# Interface mutations in a minibinder against a GNAT family N-acetyltransferase

The target is a GNAT family N-acetyltransferase from Bacillales.

Target sequence: MWIGPAYIFQNVKDRETRAIKVTPENKNILLSNFPFTYEEFELKQPCYAIVQNNKAVSICCSARQTSKAAEASLYTLEEFRGNGFGMEVANAWANEVQAQGKIALYSTSWDNFSSQAVAKKLQLMQYGTDIHMT

Starting binder sequence: MKKIEIEIPIELKPEELTPEKMKEIALKVKEILKEEIEKLKEKKGKPPLLIFRIFKKPEIREYVPPDKEDNYIDVNIFFDGEGNLKGEVYIN

Folding the sequences together gives this model.
Amino acid sequence: MWIGPAYIFQNVKDRETRAIKVTPENKNILLSNFPFTYEEFELKQPCYAIVQNNKAVSICCSARQTSKAAEASLYTLEEFRGNGFGMEVANAWANEVQAQGKIALYSTSWDNFSSQAVAKKLQLMQYGTDIHMT
Amino acid sequence: MKKIEIEIPIELKPEELTPEKMKEIALKVKEILKEEIEKLKEKKGKPPLLIFRIFKKPEIREYVPPDKEDNYIDVNIFFDGEGNLKGEVYIN
């Protein structure tokens, strides 16, 4: 049984950031570390990344979306954690989602302290709890 | 996609909603849906993934996208305007 907080992004600011938008022209940056995101590129837009040595090392993309909302997938490679990269890609992603007039959502597990720290730094509001089981 | 509306027969107030109560609610909903779960298991050859969302802010459930993955059951759980515990069930 997986259980964790479900958040909504509120007052996302447009800030200068190291994150870049992943486009059809630059999506090869995903190949090494995020091959599933590369394969599903068109379905997961918008996608934002921080790049090191021509490879994405932190990404935030739309795991699921409708015309009204998008839900984030957020991942930073373990060796690149602690640099604020997760907060930067999440903020950039949410800014574009909200600029499209959509609600930006994110959920994680109670065991994932890194993701909860990102949610706290971004001042996300918990709207509920997600539970997954078989 | 098939949509079902259910009533969840657990008496509690929103402020009484602990992680333990949330797990109890999810298990009760799984029991209520046992026939639908078994139908999917037989049809697909494996048990479905159950995704429960328990809303503190029921109005947000309109915006939360259902999963489009095969062999999933999504359940939005919320208190209605009279304080009754309800579920909106989506079966893929």

Every structure and binding outcome here is a computed prediction rather than a measurement.

## The binder's strands and adjoining segments

The Leu50Lys/Arg53Tyr variant is predicted to bind far less avidly than the starting design. In the binder's second strand, Leu50 originally pairs its backbone with target Met133 and rests against it, while Arg53 forms salt bridges with target Glu71 and Asp130. Adding charge at a nonpolar contact and removing it beside acidic residues could both hurt, but the variant cannot be placed reliably on the target. The starting sequence remains the working design.

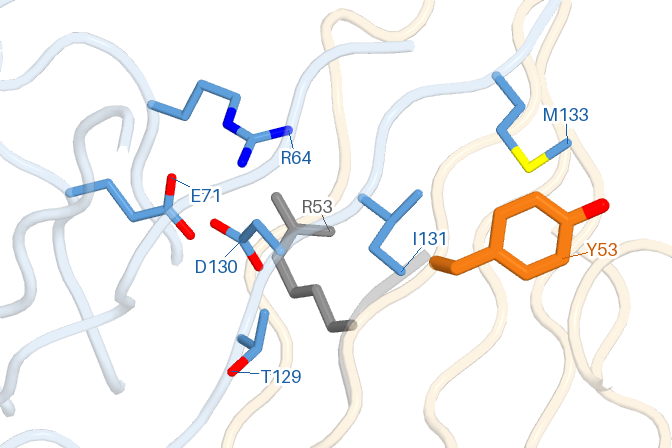
Arg53Tyr (old side chain gray, new orange) is shown with target Arg64, Glu71 and Asp130 (blue). In every panel, a dashed line is a polar contact in that particular model; the discussion ignores those that don't recur across predictions.

Asp74Asn is expected to make binding neither stronger nor weaker. Neither side chain at this third-strand position keeps a steady contact with the target, which probably explains the tolerance. The mutation is not kept.

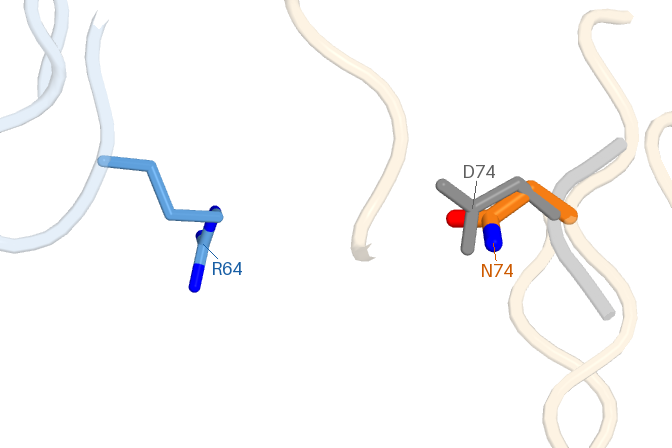
Asp74Asn is shown with target Arg64.

The predicted effect of Phe55Val with Pro66Asp is neutral. Binder Val55 lies against target Tyr127 as phenylalanine does, suggesting that this strand position needs no aromatic ring. Binder loop residue 66 trades a glancing contact with target Arg64 for packing against Thr66. Neither mutation is retained.

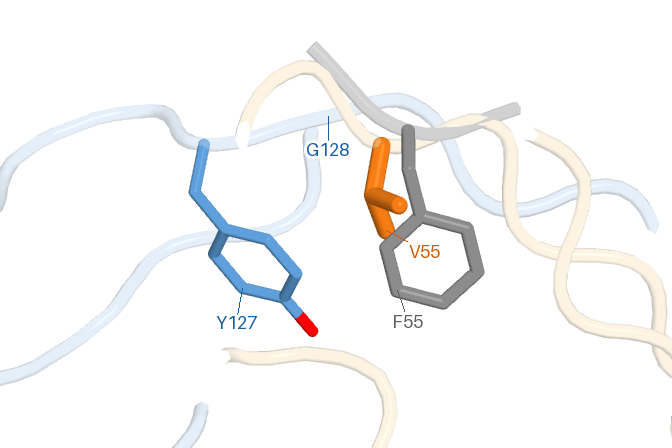
Phe55Val is shown with target Tyr127 and Gly128.

The Lys57Asn/Tyr63Asp variant is predicted to bind less avidly than the working design and is dropped. Binder loop residue Lys57 contacts target Met125 and makes a backbone hydrogen bond with Tyr127, whereas asparagine only grazes both. In the binder's second helix, Tyr63 covers target Lys68 and Ile103, but the short, charged aspartate holds no steady contact. Either loss could contribute.

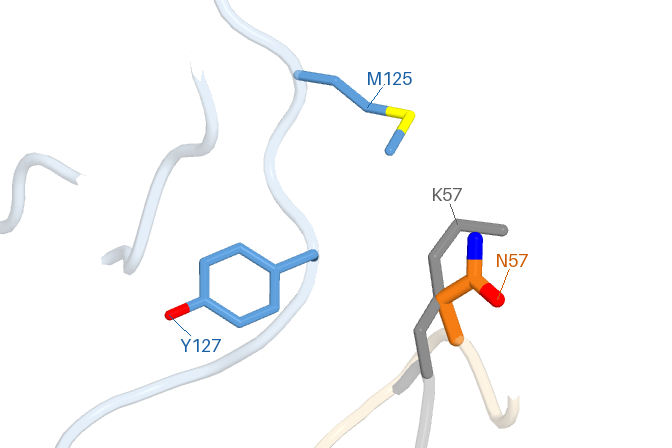
Lys57Asn is shown with target Met125 and Tyr127.

## The first helix and the contacts along the target strand

Ala26Arg is expected to weaken binding and is not kept. Both residues meet target Ile131 from the binder's first helix. With arginine, however, helix neighbours Lys23, Leu27 and Lys30 lose their respective contacts with target Met1, Met133 and Thr134. The long side chain probably keeps the helix from seating closely.

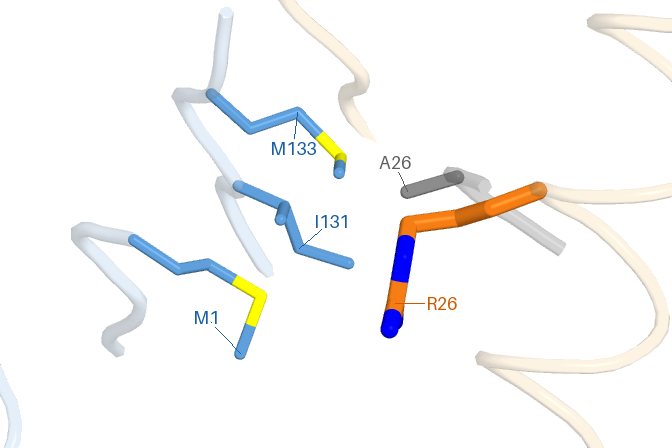
Ala26Arg is shown with target Met1, Ile131 and Met133.

The computed effect of Lys30Glu with Ile54Leu is strongly unfavorable, and both are discarded. Binder Lys30 hydrogen-bonds to the backbone of target Thr134; glutamate, which cannot donate such a bond, merely brushes Met133. Binder Leu54 preserves the backbone bond to target Thr129, although Ala26 loses its contact with target Ile131. The missing lysine bond is a plausible cause, but the change in branching at position 54 may also matter.

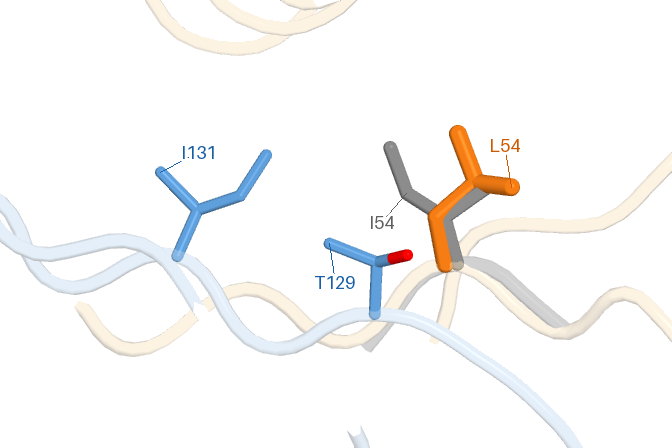
Ile54Leu is shown with target Thr129 and Ile131.

The Ala26Tyr/Phe55Met variant is predicted to bind less avidly, leaving the working design unchanged. Binder residue 26 switches from target Ile131 to Met133, and the same neighbouring helix contacts disappear as with arginine, again suggesting crowding. Binder Met55 also only skims target Tyr127, where phenylalanine is well seated, so the cost may be shared.

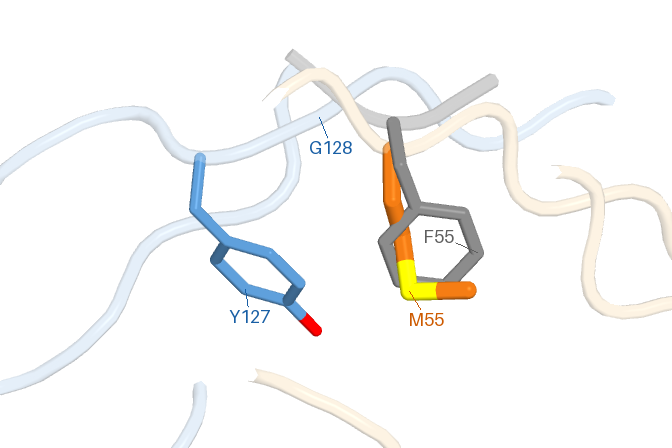
Phe55Met is shown with target Tyr127 and Gly128.

Met22Glu with Lys56Leu is expected to strengthen binding. In the binder's first helix, Glu22 keeps methionine's packing against target Thr129 and adds a hydrogen bond, a natural pairing for carboxylate and threonine. Binder loop residue 56 retains its backbone bond to target Tyr127, which also gains a hydrogen bond from binder Arg53. The contributions of the mutations cannot be separated, and both enter the working design.

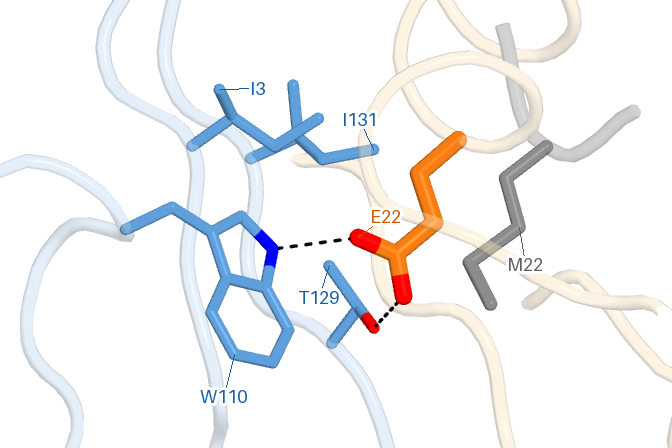
Met22Glu is shown with target Ile3, Trp110, Thr129 and Ile131.

The predicted effect of Lys57Asp is neutral. The binder loop keeps its backbone bond to target Tyr127 but loses lysine's packing against Met125 and Tyr127, while binder Leu56 settles against that tyrosine. The backbone thus seems to matter more here than the charge. The working design keeps Lys57.

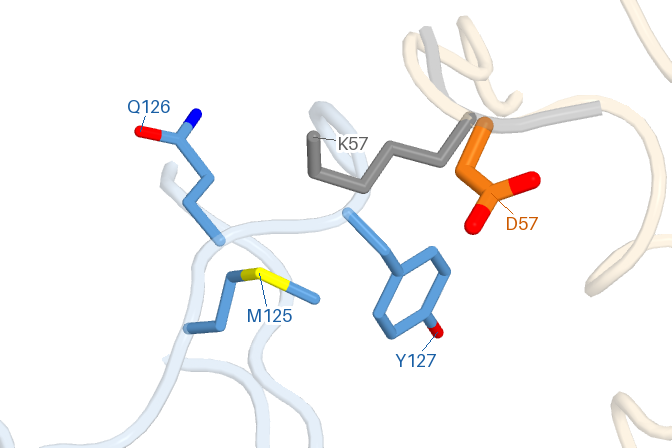
Lys57Asp is shown with target Met125, Gln126 and Tyr127.

The Glu22Phe/Ile60Asp variant is predicted to bind far less avidly and is rejected. Binder Phe22 spreads across target Thr129, Asp130 and Ile131 but cannot make glutamate's hydrogen bond. In the binder's second helix, Asp60 scarcely reaches target Tyr127, against which isoleucine rests. The broader contact at position 22 apparently does not offset these losses.

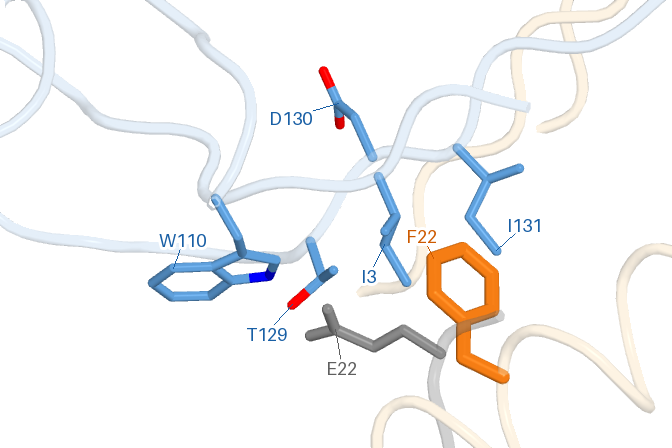
Glu22Phe is shown with target Thr129, Asp130 and Ile131.

Leu27Glu is expected to make binding stronger and joins the working design. Leucine in the binder's first helix lies against target Met1, whereas glutamate makes only marginal contact with Met1 and Met133. The contacts do not explain the gain.

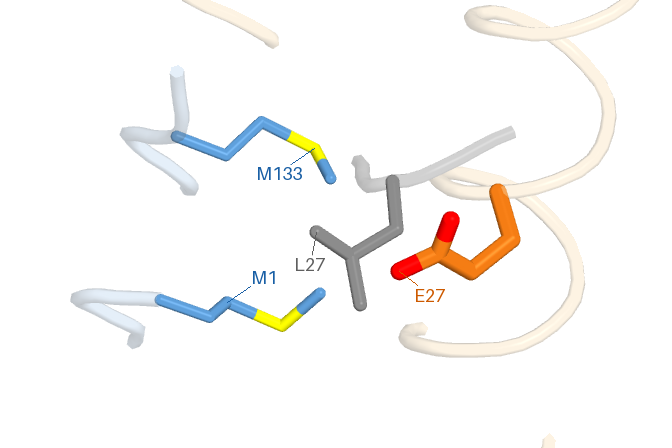
Leu27Glu is shown with target Met1 and Met133.

## The paired strand and its flanking helices and loops

The modelled effect of Phe52Tyr with Leu56Val is unfavorable, and neither is kept. Binder Tyr52 retains the backbone bond to target Ile131 and the contact with Met133, adding packing against Ile131. The shorter binder Val56 keeps its backbone bond to target Tyr127 but no longer rests against it. That loss, or a hydroxyl among nonpolar residues, may account for the decline.

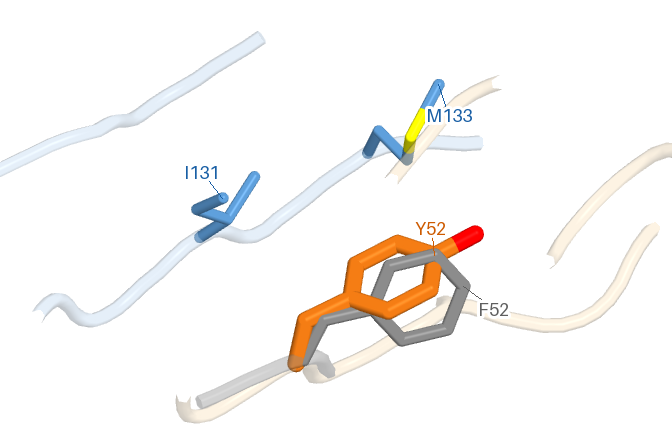
Phe52Tyr is shown with target Ile131 and Met133.

The Pro48Arg/Arg53Gln variant is predicted to bind less avidly and is set aside. Binder loop residue 48 stays at the fringe, near target Thr134. Binder Gln53 hydrogen-bonds to target Asp130 but lacks arginine's salt bridges to Glu71 and Asp130 and its hydrogen bond to Tyr127. This acidic patch probably prefers a positive partner.

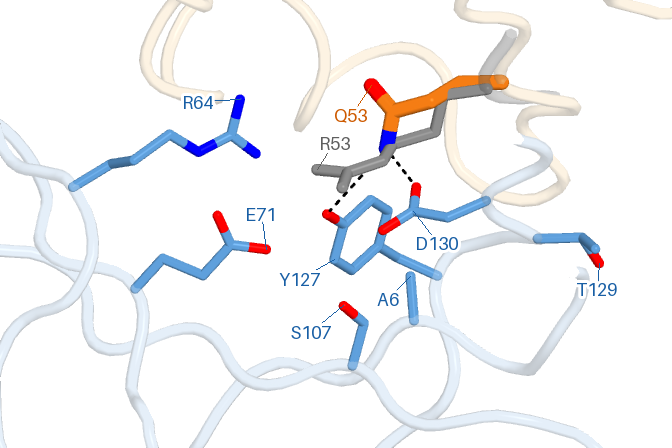
Arg53Gln is shown with target Glu71, Tyr127 and Asp130.

Ile54Ser with Tyr63Leu is expected to weaken binding greatly, so the working design stands. Binder Ser54 maintains the backbone bond to target Thr129 but loses isoleucine's packing against Ile131. Binder Leu63 still reaches target Lys68 and Ile103. Serine's small size and lower strand propensity could be responsible, as could the loss of the aromatic ring.

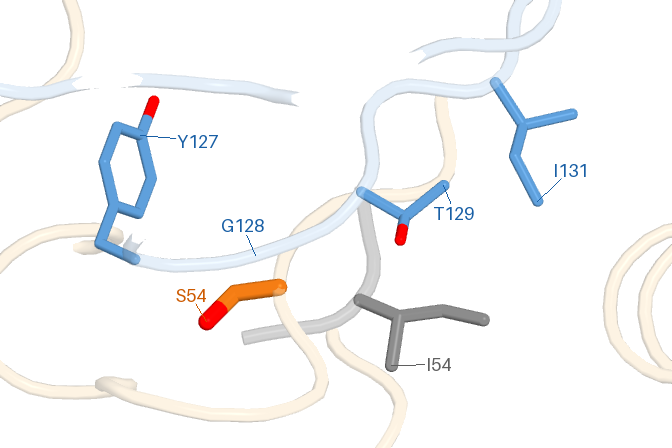
Ile54Ser is shown with target Thr129 and Ile131.

The predicted effect of Ile60Glu is strongly unfavorable, and it is discarded. Binder Ile60 sits against target Ile8 and Tyr127, while glutamate keeps only the latter contact. Nearby, binder Lys57 loses its packing and its backbone bond to target Tyr127. This largely nonpolar site appears to tolerate an acid poorly, consistent with the earlier Ile60Asp variant.

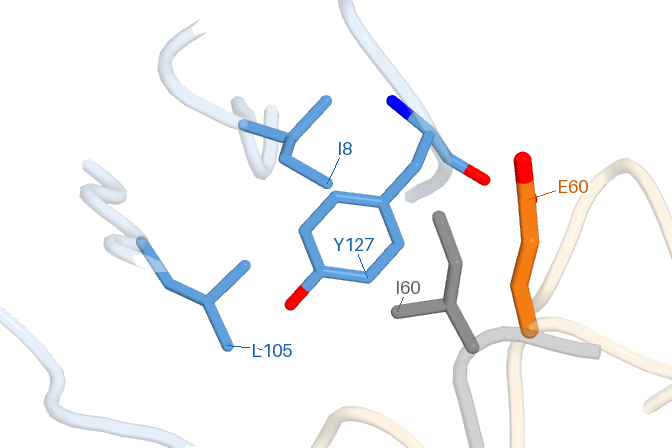
Ile60Glu is shown with target Ile8, Leu105 and Tyr127.

The Lys30Asn/Leu50Val variant is predicted to bind far less avidly and is dropped. Binder Asn30 lacks lysine's hydrogen bond to target Thr134, and binder Val50 keeps the backbone bond to target Met133 without leucine's packing. Both replacements may simply be too short for this end of the interface.

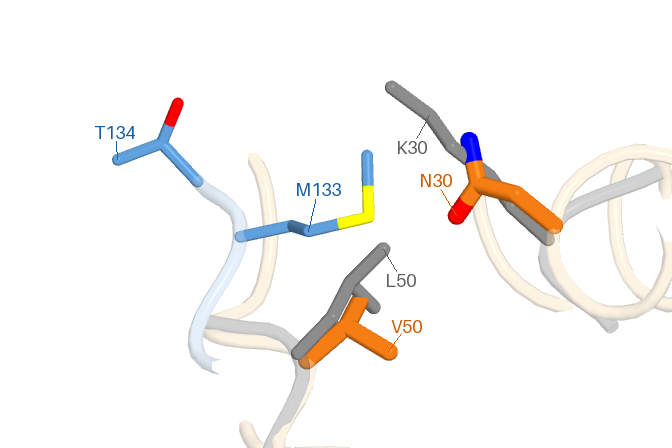
Leu50Val and Lys30Asn are shown with target Met133 and Thr134.

Pro19Gln with Arg53Lys is expected to strengthen binding, and both enter the working design. In the binder's first helix, Gln19 lightly touches target Ile3 and Trp110, where proline has no steady contact. Binder Lys53 retains the salt bridge to target Asp130 and the hydrogen bond to Tyr127. It gives up target Glu71 but no longer sits close to the positive target Arg64. Reduced repulsion may help, although neither mutation is tested alone.

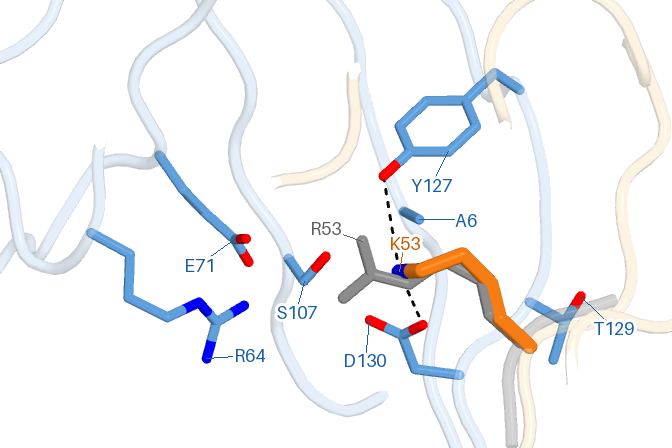
Arg53Lys is shown with target Arg64, Glu71, Tyr127 and Asp130.

The computed effect of Tyr63Phe with Pro65Arg is strongly unfavorable, and neither is retained. Binder Phe63 keeps target Ile103 but loses Lys68. Binder Pro65 nestles against target Arg64, Gln65 and Ala69, whereas arginine only grazes Thr66. Binder Lys53 also loses its hold on target Tyr127. A flexible cation replacing rigid proline near basic target residues may unsettle the loop, though the missing hydroxyl could contribute.

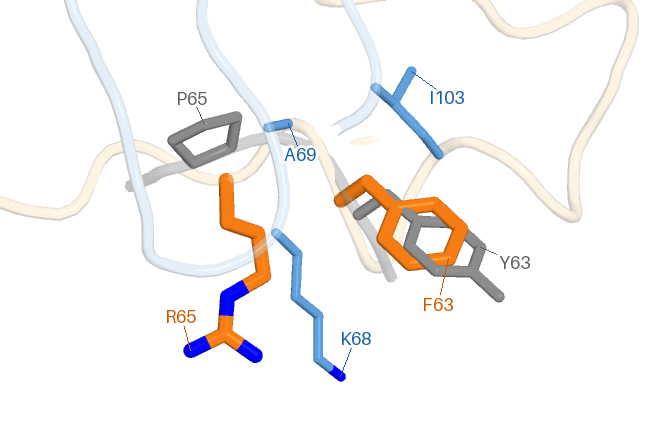
Pro65Arg and Tyr63Phe are shown with target Lys68, Ala69 and Ile103, with the old binder overlaid on the new pose.

The Glu27His/Val64Arg variant is predicted to bind less avidly and is not kept. Binder His27 contacts target Met1, as Glu27 now does in the working design. Binder loop residue Val64 rests on target Tyr127, but its replacement finds no steady partner, and binder Ile60 loses target Ile8. Disturbed nonpolar packing is a plausible cause, though a cost from histidine cannot be excluded.

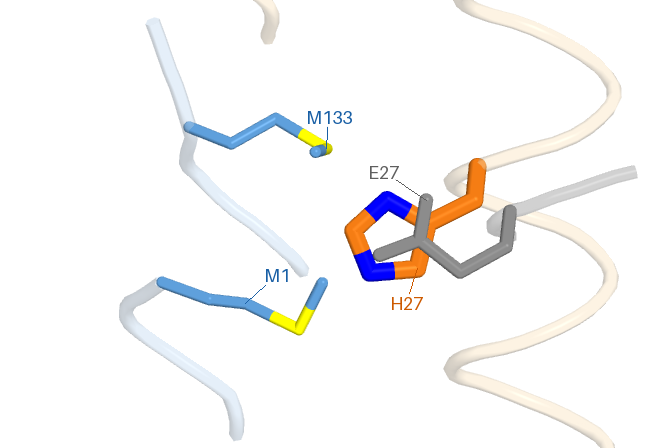
Glu27His is shown with target Met1 and Met133.

## The interface as a whole

The best design carries Pro19Gln, Met22Glu, Leu27Glu, Arg53Lys and Lys56Leu. It has a confidently modelled interface and is predicted to bind far better than the starting design.

Final binder sequence: MKKIEIEIPIELKPEELTQEKEKEIAEKVKEILKEEIEKLKEKKGKPPLLIFKIFLKPEIREYVPPDKEDNYIDVNIFFDGEGNLKGEVYIN

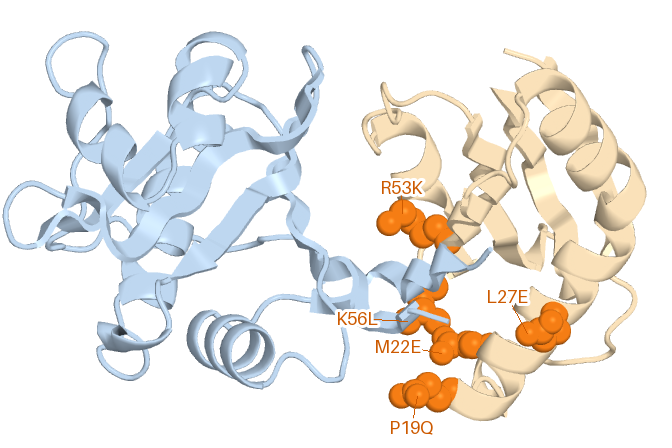
The final complex is shown with the target pale blue, the binder pale orange and the mutated side chains as orange spheres.

The predictions favor a binder strand whose residues 50, 52 and 54 pair through the backbone with target Met133, Ile131 and Thr129, continuing through loop residues 56 and 57 to target Tyr127. Sizeable nonpolar side chains suit binder positions 50, 52, 54 and 56, while 55 accepts valine and 57 accepts aspartate. Position 53 appears to need a positive charge facing target Asp130, preferably clear of target Arg64.

In the binder's first helix, the predictions favor a hydrogen-bonding glutamate at 22, a small residue at 26, glutamate over leucine at 27 and a long donor such as lysine at 30. Beyond the strand, they favor close packing by binder Ile60, Tyr63, Val64 and Pro65.

Single mutations argue most directly against a bulky arginine at 26 and an acid at 60. Paired mutations, with less certain attribution, argue against shortening the side chains at 50, 54 or 56, removing the positive charge at 30 or 53, and placing charges at binder positions 63 to 65.